The target is a DUF4411 family protein from a Gammaproteobacteria bacterium.

Target sequence: MDLLEGQTWVIDTSSLINVKELVKIEFRQEIFSELEIVCNEGRLVYPSEVIAELKNGVKQGESDPPLTWAKKNKKLGCRLGPCFDELSEVMNNPVAKLTPDPNQTVGEDDADPHVLATALKIISLGGNPIVVTQESRKRHPQVPLNIAAGALGLPSINLYALLIAINAWSDEMKVL

Starting minibinder: EELTPEEEQAALDGLFADYLEENPDFRAEVLGEDGNPDDPLAFDAADFKTYQEFFLPGPIDAALLAEQRRRHQ

Here is the predicted structure of the unmutated complex.
Amino acid sequence: MDLLEGQTWVIDTSSLINVKELVKIEFRQEIFSELEIVCNEGRLVYPSEVIAELKNGVKQGESDPPLTWAKKNKKLGCRLGPCFDELSEVMNNPVAKLTPDPNQTVGEDDADPHVLATALKIISLGGNPIVVTQESRKRHPQVPLNIAAGALGLPSINLYALLIAINAWSDEMKVL
Amino acid sequence: EELTPEEEQAALDGLFADYLEENPDFRAEVLGEDGNPDDPLAFDAADFKTYQEFFLPGPIDAALLAEQRRRHQ
């Protein structure tokens, strides 16, 4: 798997969850299979914190296809982590710093800084990362992941654009 | 007749273990060469249940997935 031979997508939790919002149920298995193919080719990665965030969102005993997909593909999908030096760079950027409001109760895992750190790691290895996220809005003082990526000079797209880019999308798949 | 929740879990654990033994490439994919039982993010029996219900296709579906992988190699 060679990061220098093309685009490498760094996918976040919101995008994996969004498969069910974007894709009709009868096509979801195919979409996850296409994502797995890209992951096996070394062109799709995610930090293990995405798995942790998915796990925290699943009620005990419930089936959660995104979580199972992310765990199944962990060996290759999470191969770039941990990215501690890059995480420090993310956390030191005042615009990209994904620090909660001081008045908020801390209680949820947040994979966003690690997604950005993974993208920065790909750059340091000579690769061409694109952040894949559904996050484009958050309430003040939180910064959505696409804006934070931009502050670090990182391009971002959403799940739909990813599926187009990997030739996995068909208009008949779209949820009405 | 009906299994208790504990008996259902034991049956699922057994099916998962049997599948891993019968499918070494899958085992390597989901657990790695060493198999780290202490990893809280590792693929487990609950994931295997979801995998059987959602991702593990029937014979025709398996052929379709194999064709997809072949086309992307």

All structures and binding effects described here are computed rather than measured.

## Trial 1: L41F and F43Q

Both mutations fall in a binder loop. L41 rests against the target's S48, I51, A52 and K74, while F43 lies across its T68, K71 and K72.

The pair is predicted to diminish binding sharply, and the starting design remains the running best. The variant cannot be placed reliably on the target. A rigid ring may fit poorly where leucine sat, or glutamine may be a poor substitute for the aromatic face of F43, but this trial cannot separate the two.

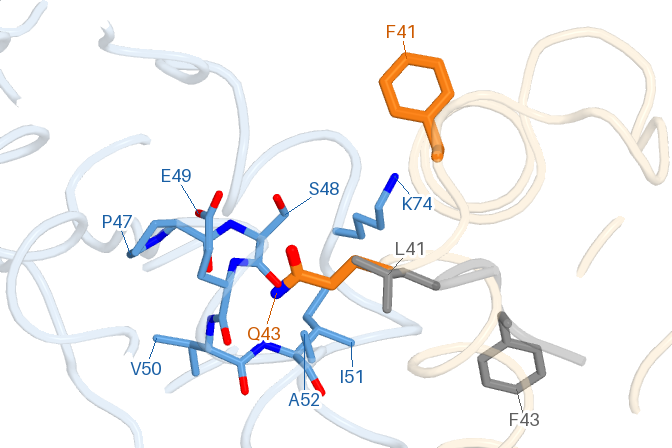
L41F and F43Q overlaid on the earlier pose near the target's S48, I51, A52 and K74, with old side chains gray, new ones orange and target residues blue. In every panel, a dashed line is a polar contact in that particular model; some don't hold up in repeat predictions, and the text doesn't count them.

## Trial 2: V30D and D47Y

V30, in the binder's second helix, touches the target's K72. D47, in the third helix, hydrogen-bonds to the target's T68 and forms a salt bridge with K71.

This variant is a far poorer predicted binder and is dropped. With no trustworthy pose, the reason is conjecture: tyrosine gives up the charge that pairs with K71, and aspartate puts a charge where valine offered a nonpolar surface.

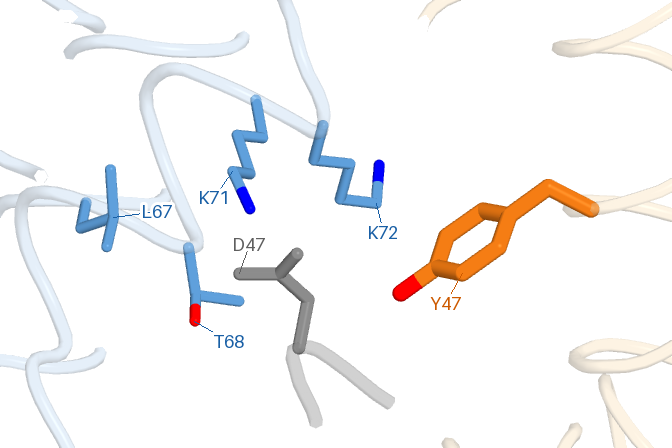
D47Y overlaid on the earlier pose beside the target's L67, T68, K71 and K72.

## Trial 3: T50Q

T50, in the binder's third helix, hydrogen-bonds to the target's S63 and sits against P65 and T68.

The modelled interaction gets stronger, and T50Q becomes part of the running best. Glutamine gives up that hydrogen bond but lies along the target's S63, D64, P65 and T68. Its binder neighbors adjust too: D47 switches its hydrogen bond from T68 to S63, A46 reaches E62, and Y51 meets T68. The longer, neutral side chain probably seats the helix more fully against this polar target loop.

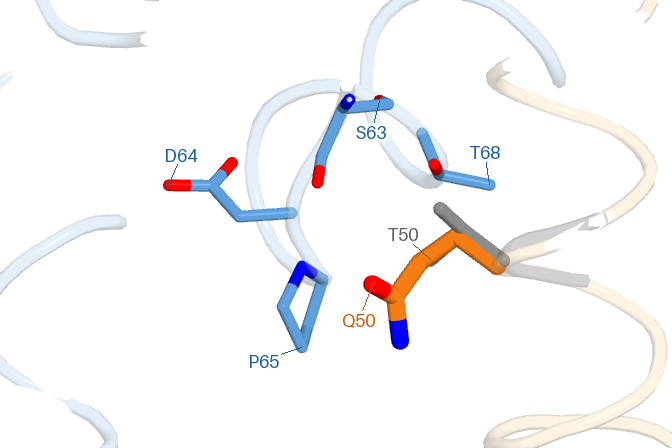
T50Q with the target's S63, D64, P65 and T68.

## Trial 4: F26Y

The mutation adds a hydroxyl to F26, a residue of the binder's second helix that leans on the target's K72.

Small as it is, the change is expected to hurt a great deal and is not kept. Y26 makes no lasting contact with the target. The binder's V30 also leaves K72 and its F55 leaves T68, although D47 regains its hydrogen bond to T68. The hydroxyl may be hard to accommodate, disturbing the nonpolar side chains gathered around the lysine's hydrocarbon stem.

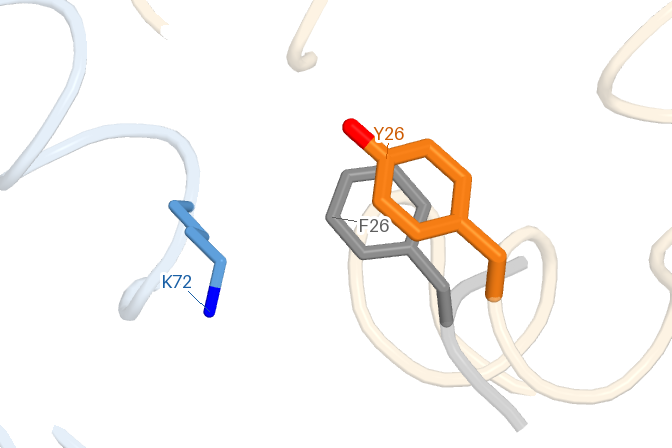
F26Y beside the target's K72.

## Trial 5: E29K and Q50L

E29, in the binder's second helix, forms a salt bridge with the target's K72 but also lies near the like-charged E36. The binder's Q50 covers the target's S63, D64, P65 and T68.

Together these mutations are predicted to be strongly deleterious, so the running best stands. No credible complex emerges. Lysine could relieve the repulsion from E36, but it would face another positive charge in K72, and leucine takes a polar group away from a polar loop. Either could be responsible.

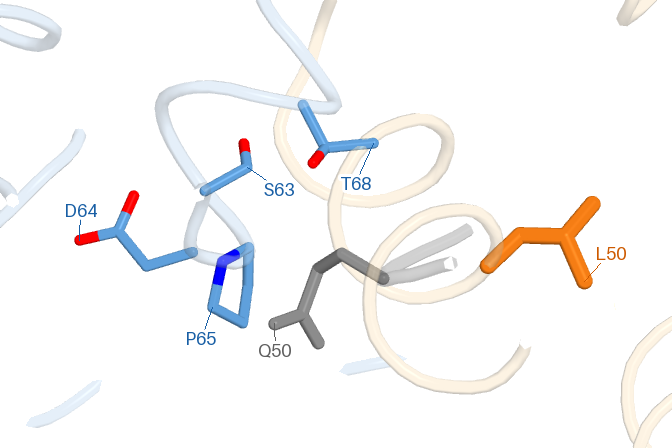
Q50L overlaid on the earlier pose near the target's S63, D64, P65 and T68.

## Trial 6: F43W and D47Y

The binder's F43 lies over the target's T68, K71 and K72. Nearby, the binder's D47 now hydrogen-bonds to S63 while still pairing with K71.

The modelled interaction gets much weaker, and both mutations are discarded. The binding pose is too uncertain to interpret. Two enlarged side chains may crowd the same stretch of target helix, and the D47 salt bridge is again impossible. D47Y is shared with trial 2, which casts suspicion on it without isolating it.

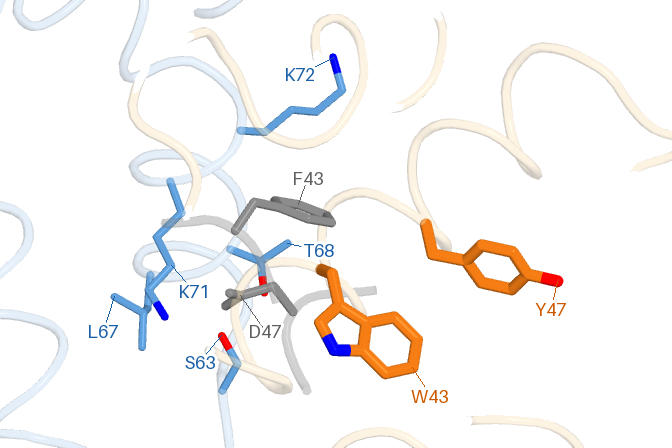
F43W and D47Y overlaid on the earlier pose by the target's S63, T68, K71 and K72.

## Trial 7: P40D and L41W

In the binder's loop, the backbone of P40 hydrogen-bonds to the target's K55, and L41 nestles against S48, I51 and A52.

The result is a poorer predicted binder, which is set aside. D40 holds no stable contact, despite offering a negative charge near K55. W41 keeps I51 and A52 and reaches K55, but loses S48. Farther off, the binder's F55 lifts away from the target's P65 and T68. Losing proline's rigidity or adding tryptophan's bulk could each shift how the binder sits.

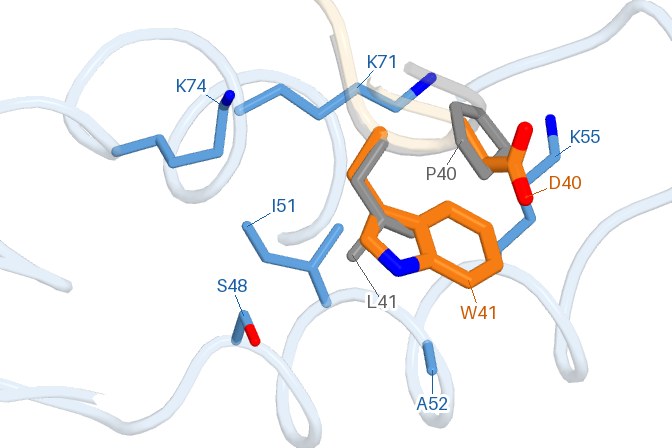
P40D and L41W with the target's S48, I51, A52 and K55.

## Trial 8: P59D

P59 lies in the loop after the binder's third helix and has no persistent contact with the target.

The mutation is predicted to be neutral and is not carried forward. Aspartate also stays clear of the target. The binder's F43 loses touch with T68, and its F55 with P65 and T68, so those contacts can evidently lapse without a clear predicted cost.

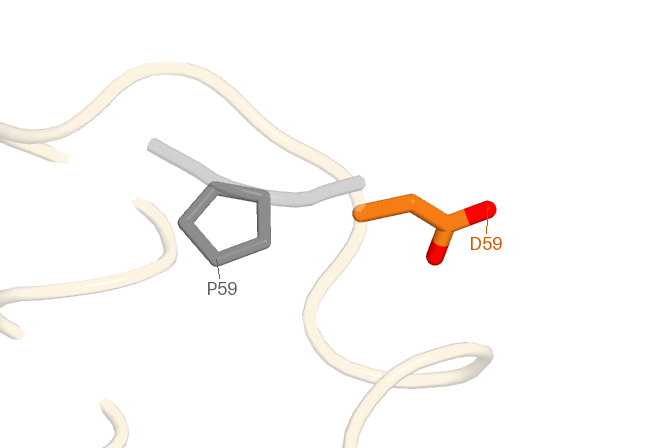
P59D with the old binder overlaid on the new pose, and no target residue close enough to draw.

## Trial 9: A28Q

A28, in the binder's second helix, only grazes the target's K75.

Predicted binding is essentially unchanged, and the running best keeps its alanine. Glutamine brushes K75 just as lightly, probably because this position is too peripheral for extra length to matter.

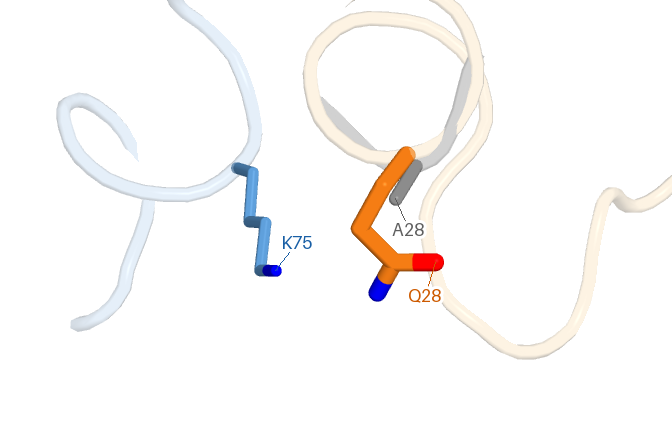
A28Q near the target's K75.

## Trial 10: D47T and Q50L

These binder positions are about a helical turn apart. D47 engages the target's S63 and K71, and Q50 lies along S63, D64, P65 and T68.

The combination is expected to hurt badly and is rejected. It yields no dependable binding pose. Threonine cannot form the salt bridge, and leucine lacks glutamine's amide. Every variant lacking D47 has fared poorly, as have both carrying Q50L, but always with a second mutation present.

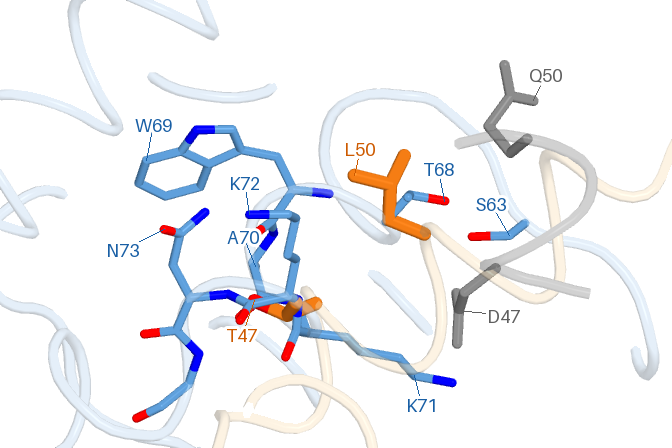
D47T and Q50L overlaid on the earlier pose near the target's S63, T68, K71 and K72.

## Trial 11: F43Q

This mutation from trial 1 now appears alone, replacing the binder ring that spans the target's T68, K71 and K72.

Predicted binding diminishes drastically, so F43 stays. The model no longer finds a convincing placement for the binder. The flat, nonpolar ring probably shields the hydrocarbon stems of the two lysines in a way glutamine cannot. F43Q could thus account for trial 1 by itself, leaving the effect of L41F unknown.

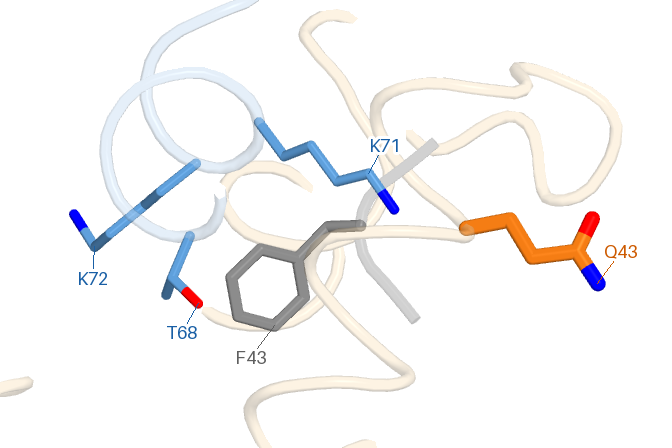
F43Q overlaid on the earlier pose against the target's T68, K71 and K72.

## Trial 12: D38P and Q50T

D38 is a binder loop residue with no regular partner on the target. Q50T restores the original threonine at the position facing the target's S63, D64, P65 and T68.

The modelled interaction gets weaker, and neither mutation is retained. P38 remains off the interface. T50 recovers its hydrogen bond to S63 but loses D64, and the accompanying changes of trial 3 reverse: the binder's A46 leaves E62, Y51 leaves T68, and D47 returns its hydrogen bond to T68. The reversion is the likely cause, though the proline may contribute.

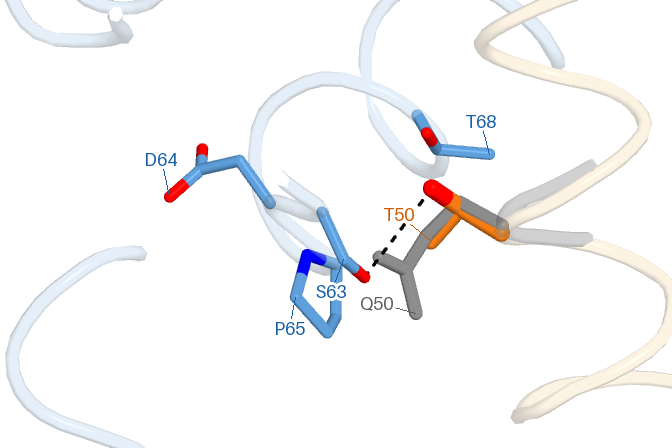
Q50T with the target's S63, D64, P65 and T68.

## Trial 13: P57G and G58L

Both sit in the loop following the binder's third helix. P57 makes only glancing contact with the target's Q29, and G58 has no consistent contact.

This pair is predicted to boost binding, and both mutations join the running best. Neither new residue settles against the target, and the binder's F43 and Y51 actually lose contact with T68, so the contacts do not explain the gain. Removing a proline and shifting the glycine may let the loop adopt a more favorable shape, but neither mutation can be credited separately.

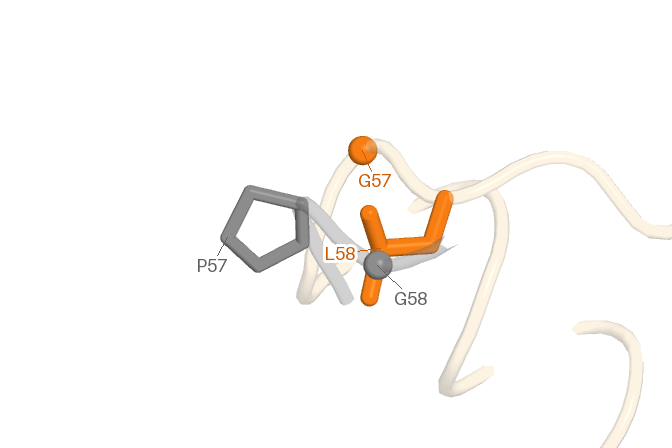
P57G and G58L with the old binder overlaid on the new pose, and no target residue close enough to draw.

## Trial 14: G32P

G32 lies in the loop after the binder's second helix, without a lasting target contact.

The variant is neither a better nor a poorer predicted binder, so glycine stays. Proline does not engage the target either, and the loop appears to tolerate the stiffer backbone.

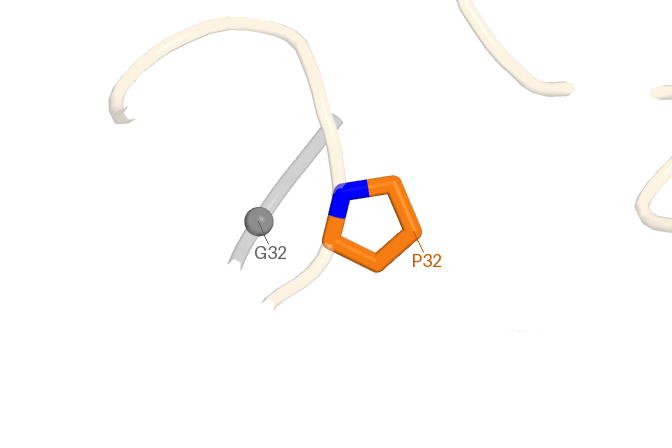
G32P, with no target residue close enough to draw.

## Trial 15: Q50R

Arginine replaces the binder glutamine that lies along the target's S63, D64, P65 and T68.

The mutation is predicted to be highly deleterious, and Q50 is retained. R50 hydrogen-bonds to S63 but loses the rest of that surface, and forms no salt bridge with the acidic E62 or D64. The binder's A46 leaves E62, D47 loses its bond to S63, and L41 slips off S48. Arginine may simply be too long to lie flat here, displacing its neighbors.

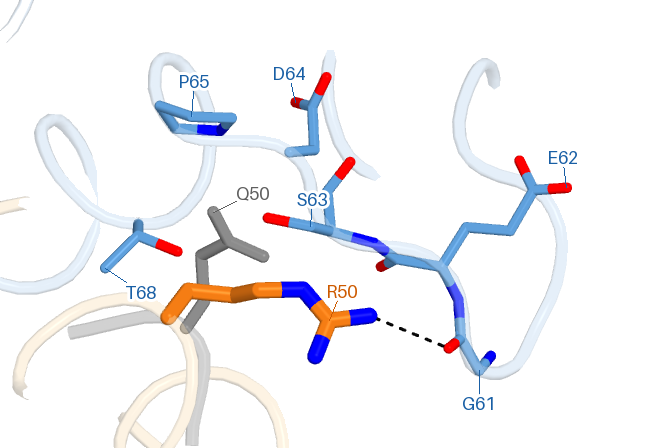
Q50R beside the target's E62, S63, D64, P65 and T68.

## Trial 16: E33D

This mutation shortens an acidic binder loop residue that has no sustained contact with the target.

It is expected neither to help nor to hurt, and is not adopted. D33 likewise finds no partner, and the charge is unchanged, which probably explains the indifference.

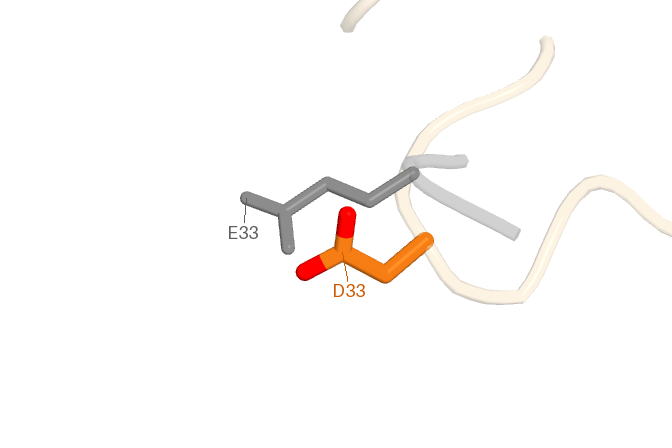
E33D, with no target residue close enough to draw.

## What the predictions favor

The best design overall comes from trial 13 and carries T50Q, P57G and G58L. It is a far better predicted binder than the start, with a confidently modelled interface.

Final sequence: EELTPEEEQAALDGLFADYLEENPDFRAEVLGEDGNPDDPLAFDAADFKQYQEFFLGLPIDAALLAEQRRRHQ

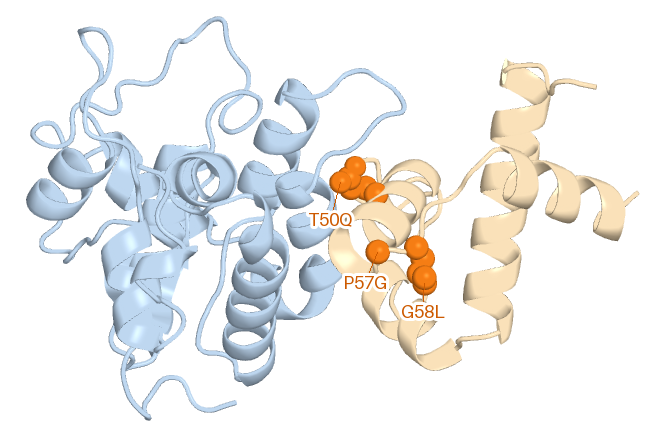
The whole final complex, with the target pale blue, the binder pale orange, and side chains that differ from the start as orange spheres.

The predictions favor a binder that meets the target's lysines with both nonpolar surface and negative charge. The binder's F26, V30, F43 and Y51 gather around K72, with F43 also covering K71, and phenylalanine is strongly preferred over tyrosine at 26 and glutamine at 43. Acidic binder residues supply the salt bridges: E29 to K72, D44 and D47 to K71, and D39 to K74. The case for keeping E29 and D47 rests on paired mutations, and D39 and D44 are untested.

At binder position 50, the target's S63 to T68 stretch favors the mid-length, neutral, polar glutamine over threonine or arginine, and probably over leucine. To one side, the binder's P40 and L41 meet the target's K55 and its S48, I51 and A52 patch. To the other, the binder's F54 and F55, never varied, lay aromatic rings against the target's F32 and P65, with F55 also reaching W69.

The changes to avoid are making the contacts around K72 more polar, removing the acids that pair with lysines, and probably adding bulk at binder positions 41, 43, 47 or 50. The substitutions tried at peripheral positions 28, 32, 33 and 59 make little predicted difference, whereas G57 and L58 are favored together despite making no stable contact of their own.